# Designing a minibinder against a DUF4442 protein

The target is a DUF4442 domain-containing protein from Alteromonadaceae, possibly one domain of a longer chain. Its binding site combines the exposed edge of a β-strand with neighboring helices and loops.

Target sequence: MGVALPTLNQANWQLKAFAWRYVPLIAFHRPKILMLSDDAIALRIKLGWLTRNHLRSMYFGSLCVGADLAGGFLVYVMAQQQKLNLSFAFKAVQADFIKRPEADVVFTCQAGQQIAMALQQAISSQQRVNIPVNVSAQCPSISDDIVAKFSLTLSIKIKR

Starting 63-residue minibinder: GKSIVVLTIESFFDPKTGDIHYRLTLESDDDDENAFFFVFFQLDFLAESLGEGETKTFIFYFD

The binder's second strand pairs with target K91 to F97, while its helix lies against target F60 to D68 and V23 to H29. All structures and binding outcomes here are computed, not measured. Each variant is built on, and compared with, the best design so far, called the working design. Mutations always belong to the binder.

## The helix face and the paired strand

Problem: Binder R23 forms a salt bridge with target D96, F37 touches target V23, I26 and D68, and F40 rests on target G61, C64 and V65. With R23H/F37L/F40N, would you expect a stronger or weaker binder?

Solution: Weaker, by prediction. The binder shifts, H23 hydrogen-bonds to D96 in place of the salt bridge, and L37 and N40 make almost no contact. Losing two rings probably leaves the helix poorly seated.

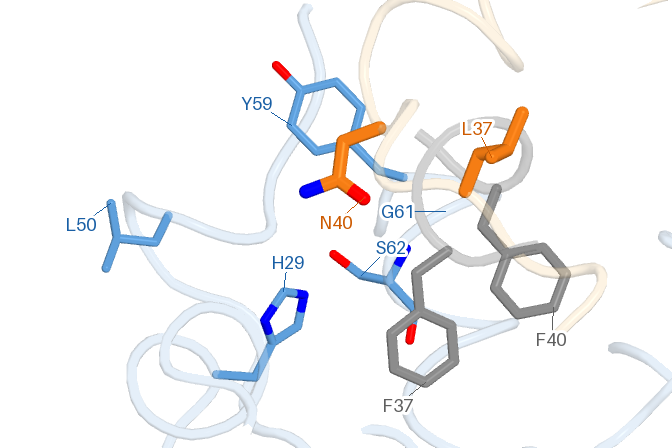
F40N and F37L near target H29, Y59, G61 and S62, with the earlier binder superimposed; old side chains are gray, new ones orange and target residues blue. The close-ups each come from a single predicted structure, whose polar contacts are dashed; the discussion ignores those that don't recur across predictions.

Problem: Binder T25 grazes target V93 and Q94, F36 covers target F90 to V93, and D44 lies against target Y59 and F60, hydrogen-bonding to the F60 backbone. Should T25V/F36M/D44W be avoided?

Solution: Yes, predicted binding drops sharply. No reliable complex emerges, so contacts cannot explain it. One suspect is W44, whose bulky ring cannot accept aspartate's hydrogen bond.

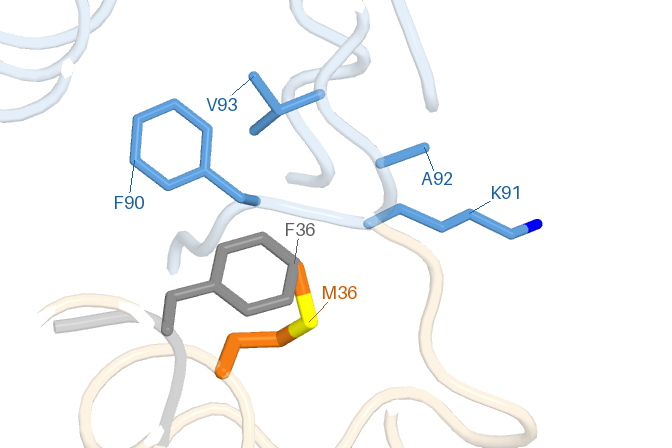
F36M beside target F90, K91, A92 and V93.

Problem: Binder E33 bonds to the target F90 backbone but sits near the like-charged target D68; R23 and F40 retain their original contacts. True or false: with R23Q/E33D/F40P, the binder is predicted to bind less well.

Solution: True, it is expected to bind less well. The binder moves, Q23 and D33 only brush the target, and P40 has no lasting contact. The salt bridge is gone, and proline probably distorts the helix.

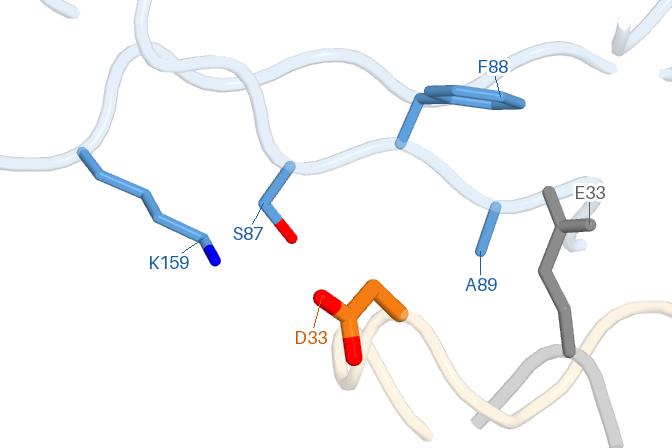
E33D near target S87, F88 and A89, with the earlier binder superimposed.

Problem: Binder T25 hardly reaches target Q94, S28 pairs with target K91 through its backbone, and F45 has no regular partner. Is T25N/S28R/F45E likely to harm binding?

Solution: No, it is predicted to help, and this becomes the working design. N25 hydrogen-bonds to Q94, while R28 keeps the pairing, lies along K91 and bonds to the target F90 backbone. These additions plausibly secure the strand, though E45, still without contacts, could contribute indirectly.

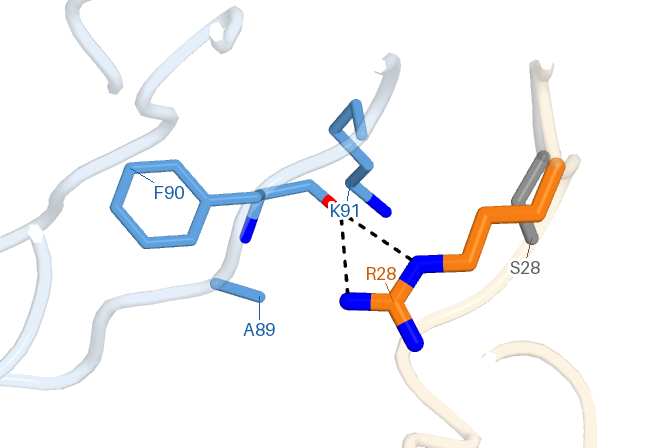
S28R beside target A89, F90 and K91.

Problem: Binder Y22 and L24 pair with target F97 and A95, and both lean on F97. Y22 and D44 touch target F60, and D44 now also bonds to target N53. Does Y22Q/L24F/D44F retain less predicted affinity than the working design?

Solution: Yes, far less, and no dependable binding arrangement appears. All three mutations alter the region around F60 and F97, so lost packing, crowding and lost hydrogen bonds are all possible causes.

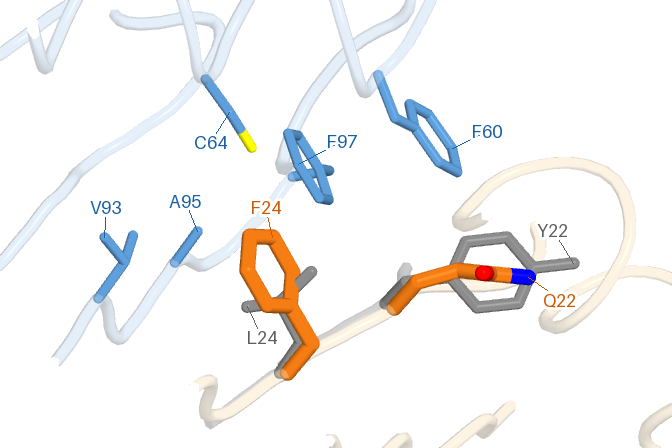
L24F and Y22Q near target F60, A95 and F97.

Problem: Binder L26 pairs with target V93 through its backbone, and R28 engages target F90 and K91. Would L26Q/R28K make a stronger or weaker binder?

Solution: Much weaker, as modelled. Both backbone pairings survive, but K28 lacks the F90 bond, the binder shifts and its F36 slips off target K91 and A92. Polar glutamine may sit badly where a hydrophobic side chain supports the strand.

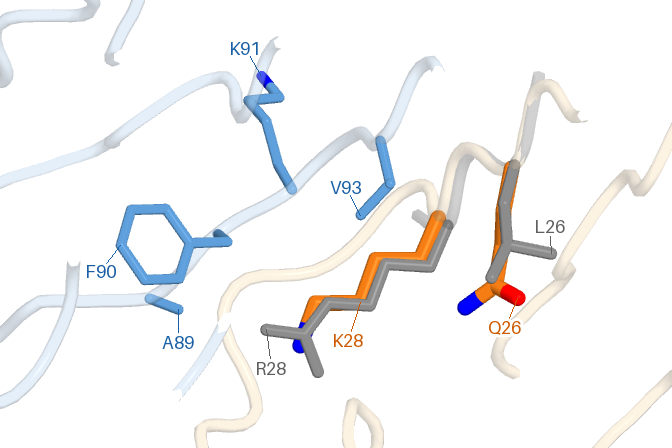
R28K and L26Q beside target F90, K91 and V93.

## The helix over F60 and C64

Problem: Binder D31 skims target A89, F40 covers target G61 and C64, and A47 rests on target F60. Should D31E/F40L/A47D be avoided?

Solution: Yes, computed binding falls. E31 gains a hydrogen bond to target S87 and a salt bridge to target R128, but L40 holds only C64 and D47 scarcely meets F60. The poorer hydrophobic fit seems to outweigh the polar gains.

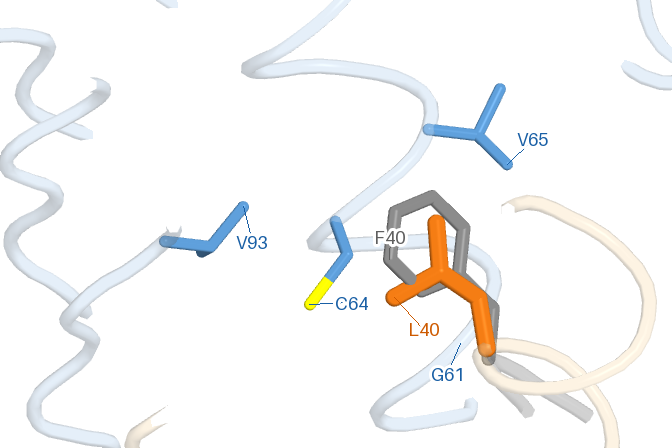
F40L near target G61, C64, V65 and V93.

Problem: Binder R28 bonds to target F90 and K91, and L43 sits against target F60. True or false: R28S/L43Q is predicted to bind less well than the working design.

Solution: True, and by a wide margin. S28 keeps only the backbone pairing, and Q43 merely grazes target F60, G61, C64 and F97. An amide probably suits this oily patch poorly, although undoing S28R may add to the loss.

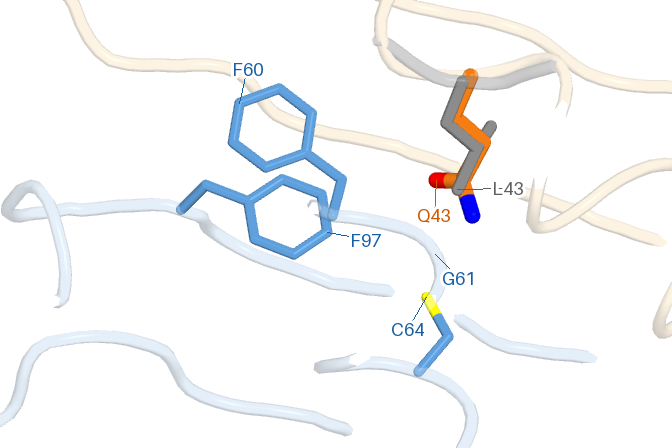
L43Q among target F60, G61, C64 and F97.

Problem: Binder F36 lies on target K91 to V93, and D44 bonds to target N53 and the F60 backbone. Is F36Y/D44F likely to be harmful?

Solution: Yes, the predicted harm is large. Y36 bonds to target D68 but keeps only V93 of its old partners, while F44 touches Y59 and forfeits both hydrogen bonds. Every aromatic tried at 44 accompanies a steep loss, suggesting that this spot wants a small acceptor.

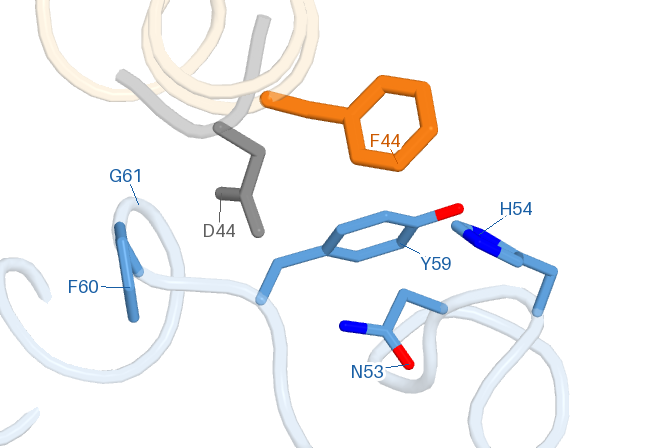
D44F near target N53, Y59, F60 and G61.

## Along the strand edge and the adjoining helices

Problem: Binder L26 pairs with target V93, R28 engages target F90 and K91, and E48 brushes target H54. Does L26M/R28M/E48Q retain less predicted affinity?

Solution: No, about the same, and the working design stays. M26 adds packing on V93, M28 keeps only the backbone pairing, and Q48 still brushes H54. Either arginine's extra contacts are dispensable or M26 compensates.

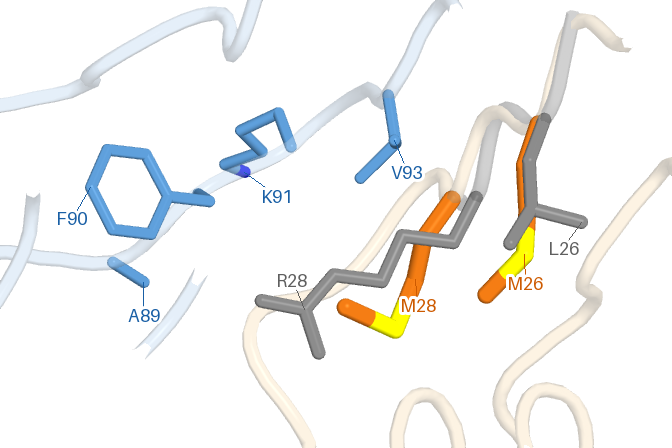
R28M and L26M beside target F90, K91 and V93.

Problem: Binder F37 touches target V23 and I26, F41 spans target L25, H29, G61 and V65, and L43 meets target F60. Would F37I/F41E/L43I be stronger or weaker?

Solution: Neither; the prediction is comparable, so it is not adopted. I37 keeps V23, E41 keeps L25 and I43 keeps F60, while binder F40 reaches target D68. The rings at 37 and 41 appear replaceable in this combination.

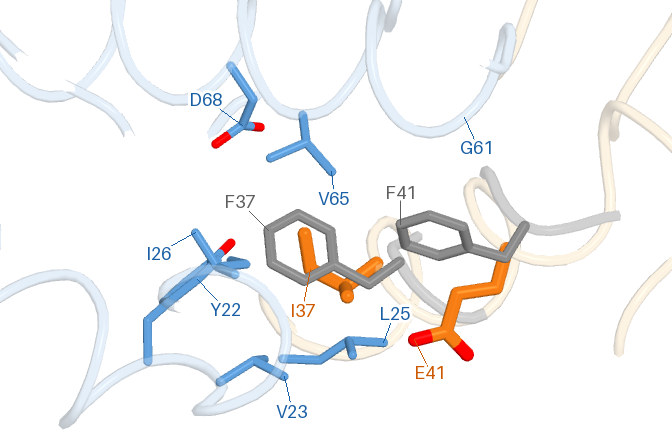
F41E and F37I near target V23, L25, I26 and V65.

Problem: Binder L26 pairs with target V93, F37 leans on target V23 and I26, and L43 on target F60. Should L26A/F37M/L43K be avoided?

Solution: Yes, modelled binding falls steeply. A26 stays paired and M37 keeps V23, but K43 loses F60 and the binder shifts. Like glutamine, lysine probably suits position 43 badly, and alanine may leave a gap at 26.

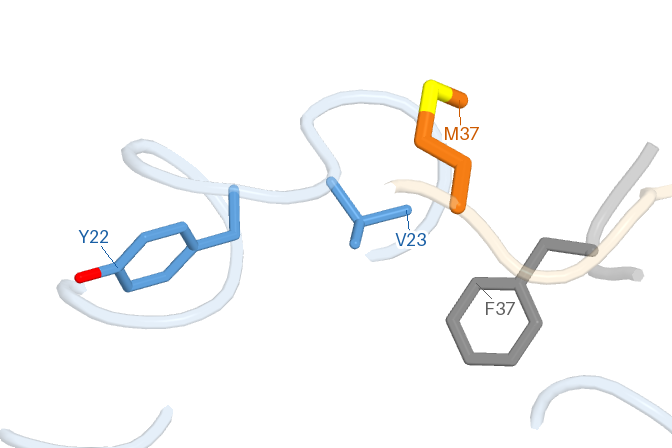
F37M near target Y22 and V23, with the earlier binder superimposed.

Problem: Binder H21 touches target I98 and bonds to its backbone; L24 pairs with target A95 and presses on A95 and F97. True or false: H21T/L24A is predicted to bind less well.

Solution: False; it is predicted to bind better and becomes the working design. T21 keeps only the I98 packing and A24 only the backbone pairing, but binder L43 now reaches F97 and R23 meets target Q94. A smaller residue at 24 may let the surfaces settle together, though its effect is not separated from T21's.

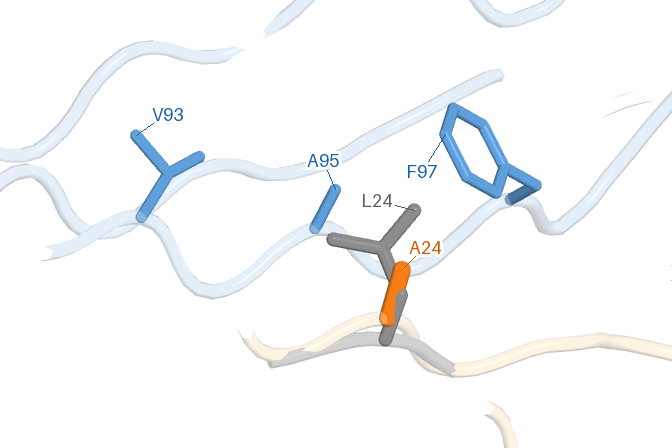
L24A beside target V93, A95 and F97.

## Around D68 and the F60 loop

Problem: Binder F40 now lies on target C64 and V93, and E48 grazes target H54. Is F40Y/E48Q likely to be harmful?

Solution: No, it is computed to be neutral, and is not kept. Y40 covers target G61, C64 and D68 and hydrogen-bonds to D68, while Q48 changes little. Unlike asparagine, proline and leucine, tyrosine preserves the ring, which is probably what counts.

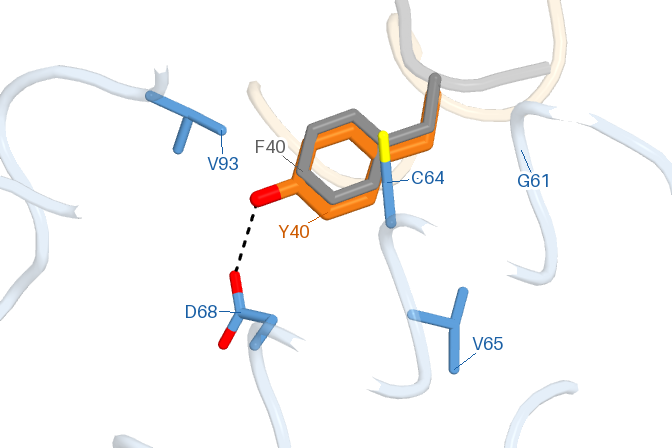
F40Y near target G61, C64, V65 and D68.

Problem: Binder E27 skims target K91 and A92, D31 touches target A89, and F37 spans target V23, I26, V65 and D68. Does E27P/D31S/F37N retain less predicted affinity?

Solution: Yes, it retains less. P27 still skims, S31 loses contact and N37 touches only target L25. Reduced hydrophobic cover is a likely cause, and proline may also strain the strand.

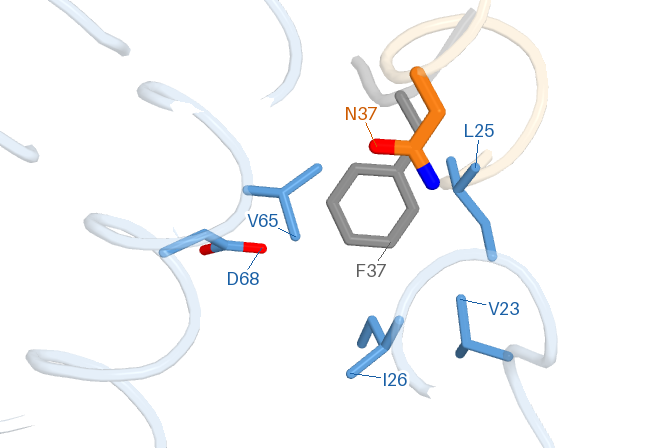
F37N near target V23, L25, I26, V65 and D68.

Problem: Binder D44 rests on target Y59 and F60 and bonds to the F60 backbone, while E48 just reaches target H54. Would D44G/E48N be stronger or weaker?

Solution: Weaker, in the prediction. G44 hardly meets F60, and N48 has no stable partner. Since E48Q appears in two neutral variants, suspicion falls on glycine, which removes the hydrogen bond and tends to loosen helices.

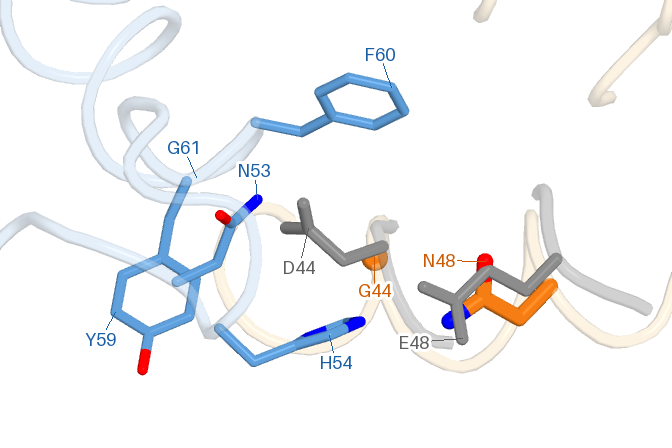
D44G and E48N near target H54, Y59 and F60.

Problem: Binder E10 makes no regular contact, L26 pairs with target V93, and E33 now only brushes target F88. Should E10Q/L26I/E33Q be avoided?

Solution: No, it boosts predicted binding and becomes the working design. Q33 hydrogen-bonds to target D68, I26 keeps the pairing, Q10 stays out of contact, and binder D44 adds a bond to the target G61 backbone. Removing a negative charge near D68 plausibly helps, as may isoleucine's preference for strands.

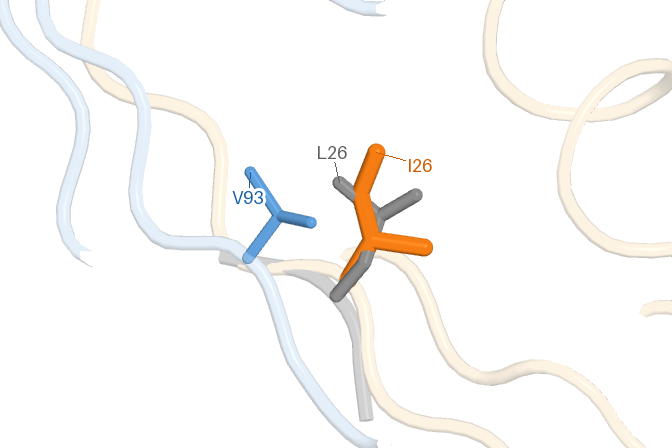
L26I beside target V93.

## The V93 to D96 stretch and its neighbors

Problem: Binder R23 touches target Q94 and forms a salt bridge with target D96, while A24 and I26 pair with target A95 and V93. True or false: R23F/A24S/I26M is predicted to bind less well.

Solution: True, expected binding declines. Both pairings persist and F23 still touches Q94, but the salt bridge is lost. All three variants replacing R23 fare worse, which implicates that charge pair, although none isolates it.

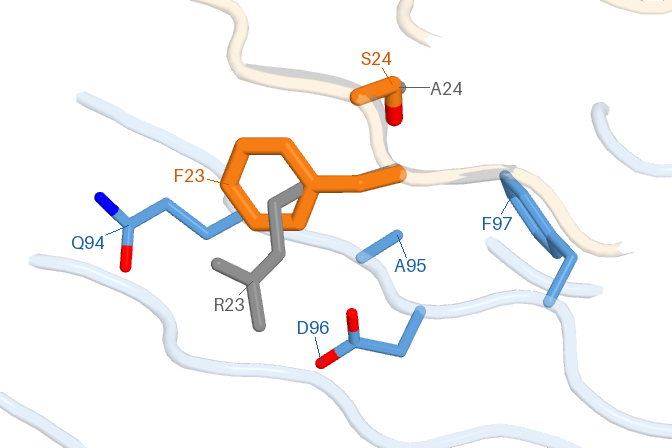
A24S and R23F beside target Q94, A95, D96 and F97.

Problem: Binder F36 covers target F90, A92 and V93, whereas F58 and Y61, on the binder's third strand, have no lasting target contact. Is F36M/F58W/Y61E likely to be harmful?

Solution: No, it is predicted to be neutral, and the working design stands. M36 only grazes target F90, K91 and V93, and W58 and E61 remain out of contact. This tolerance suggests that F36M was not the main trouble in T25V/F36M/D44W.

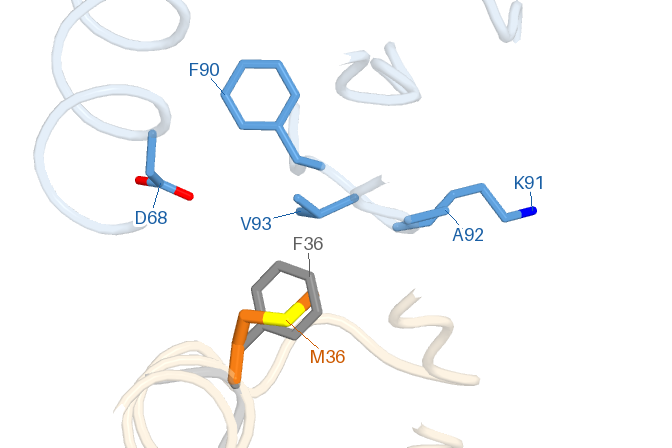
F36M near target F90, K91, A92 and V93.

## What the target asks of a binder

The best design overall carries E10Q/H21T/L24A/T25N/L26I/S28R/E33Q/F45E. It has a confidently modelled interface and is predicted to bind far better than the start.

Final sequence: GKSIVVLTIQSFFDPKTGDITYRANIERDDDDQNAFFFVFFQLDELAESLGEGETKTFIFYFD

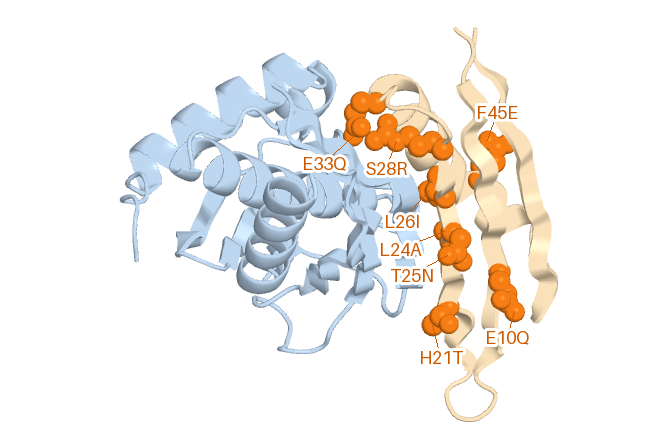
The final complex, with the target pale blue, the binder pale orange and side chains that differ from the start as orange spheres.

Because mutations come in groups, preferences at single positions are inferences. The predictions favor a strand paired to target K91, V93, A95 and F97 through binder positions 28, 26, 24 and 22. Along it, they favor keeping Y22 against target F60 and F97, arginine at 23 for target D96, alanine at 24 and a sizable hydrophobic residue at 26. Asparagine at 25 and arginine at 28 add contacts with target Q94 and F90.

On the binder's helix, they favor neutral glutamine at 33 beside target D68, an aromatic ring at 40 over target C64, leucine or isoleucine at 43 against target F60, and aspartate at 44 for the target F60 and G61 backbone. Positions 36, 37 and 41 add packing but tolerate some substitutions.

The changes to avoid, by these predictions, are aromatics or glycine at 44, polar or charged side chains at 43, glutamine or alanine at 26, and loss of the ring at 40 or the positive charge at 23.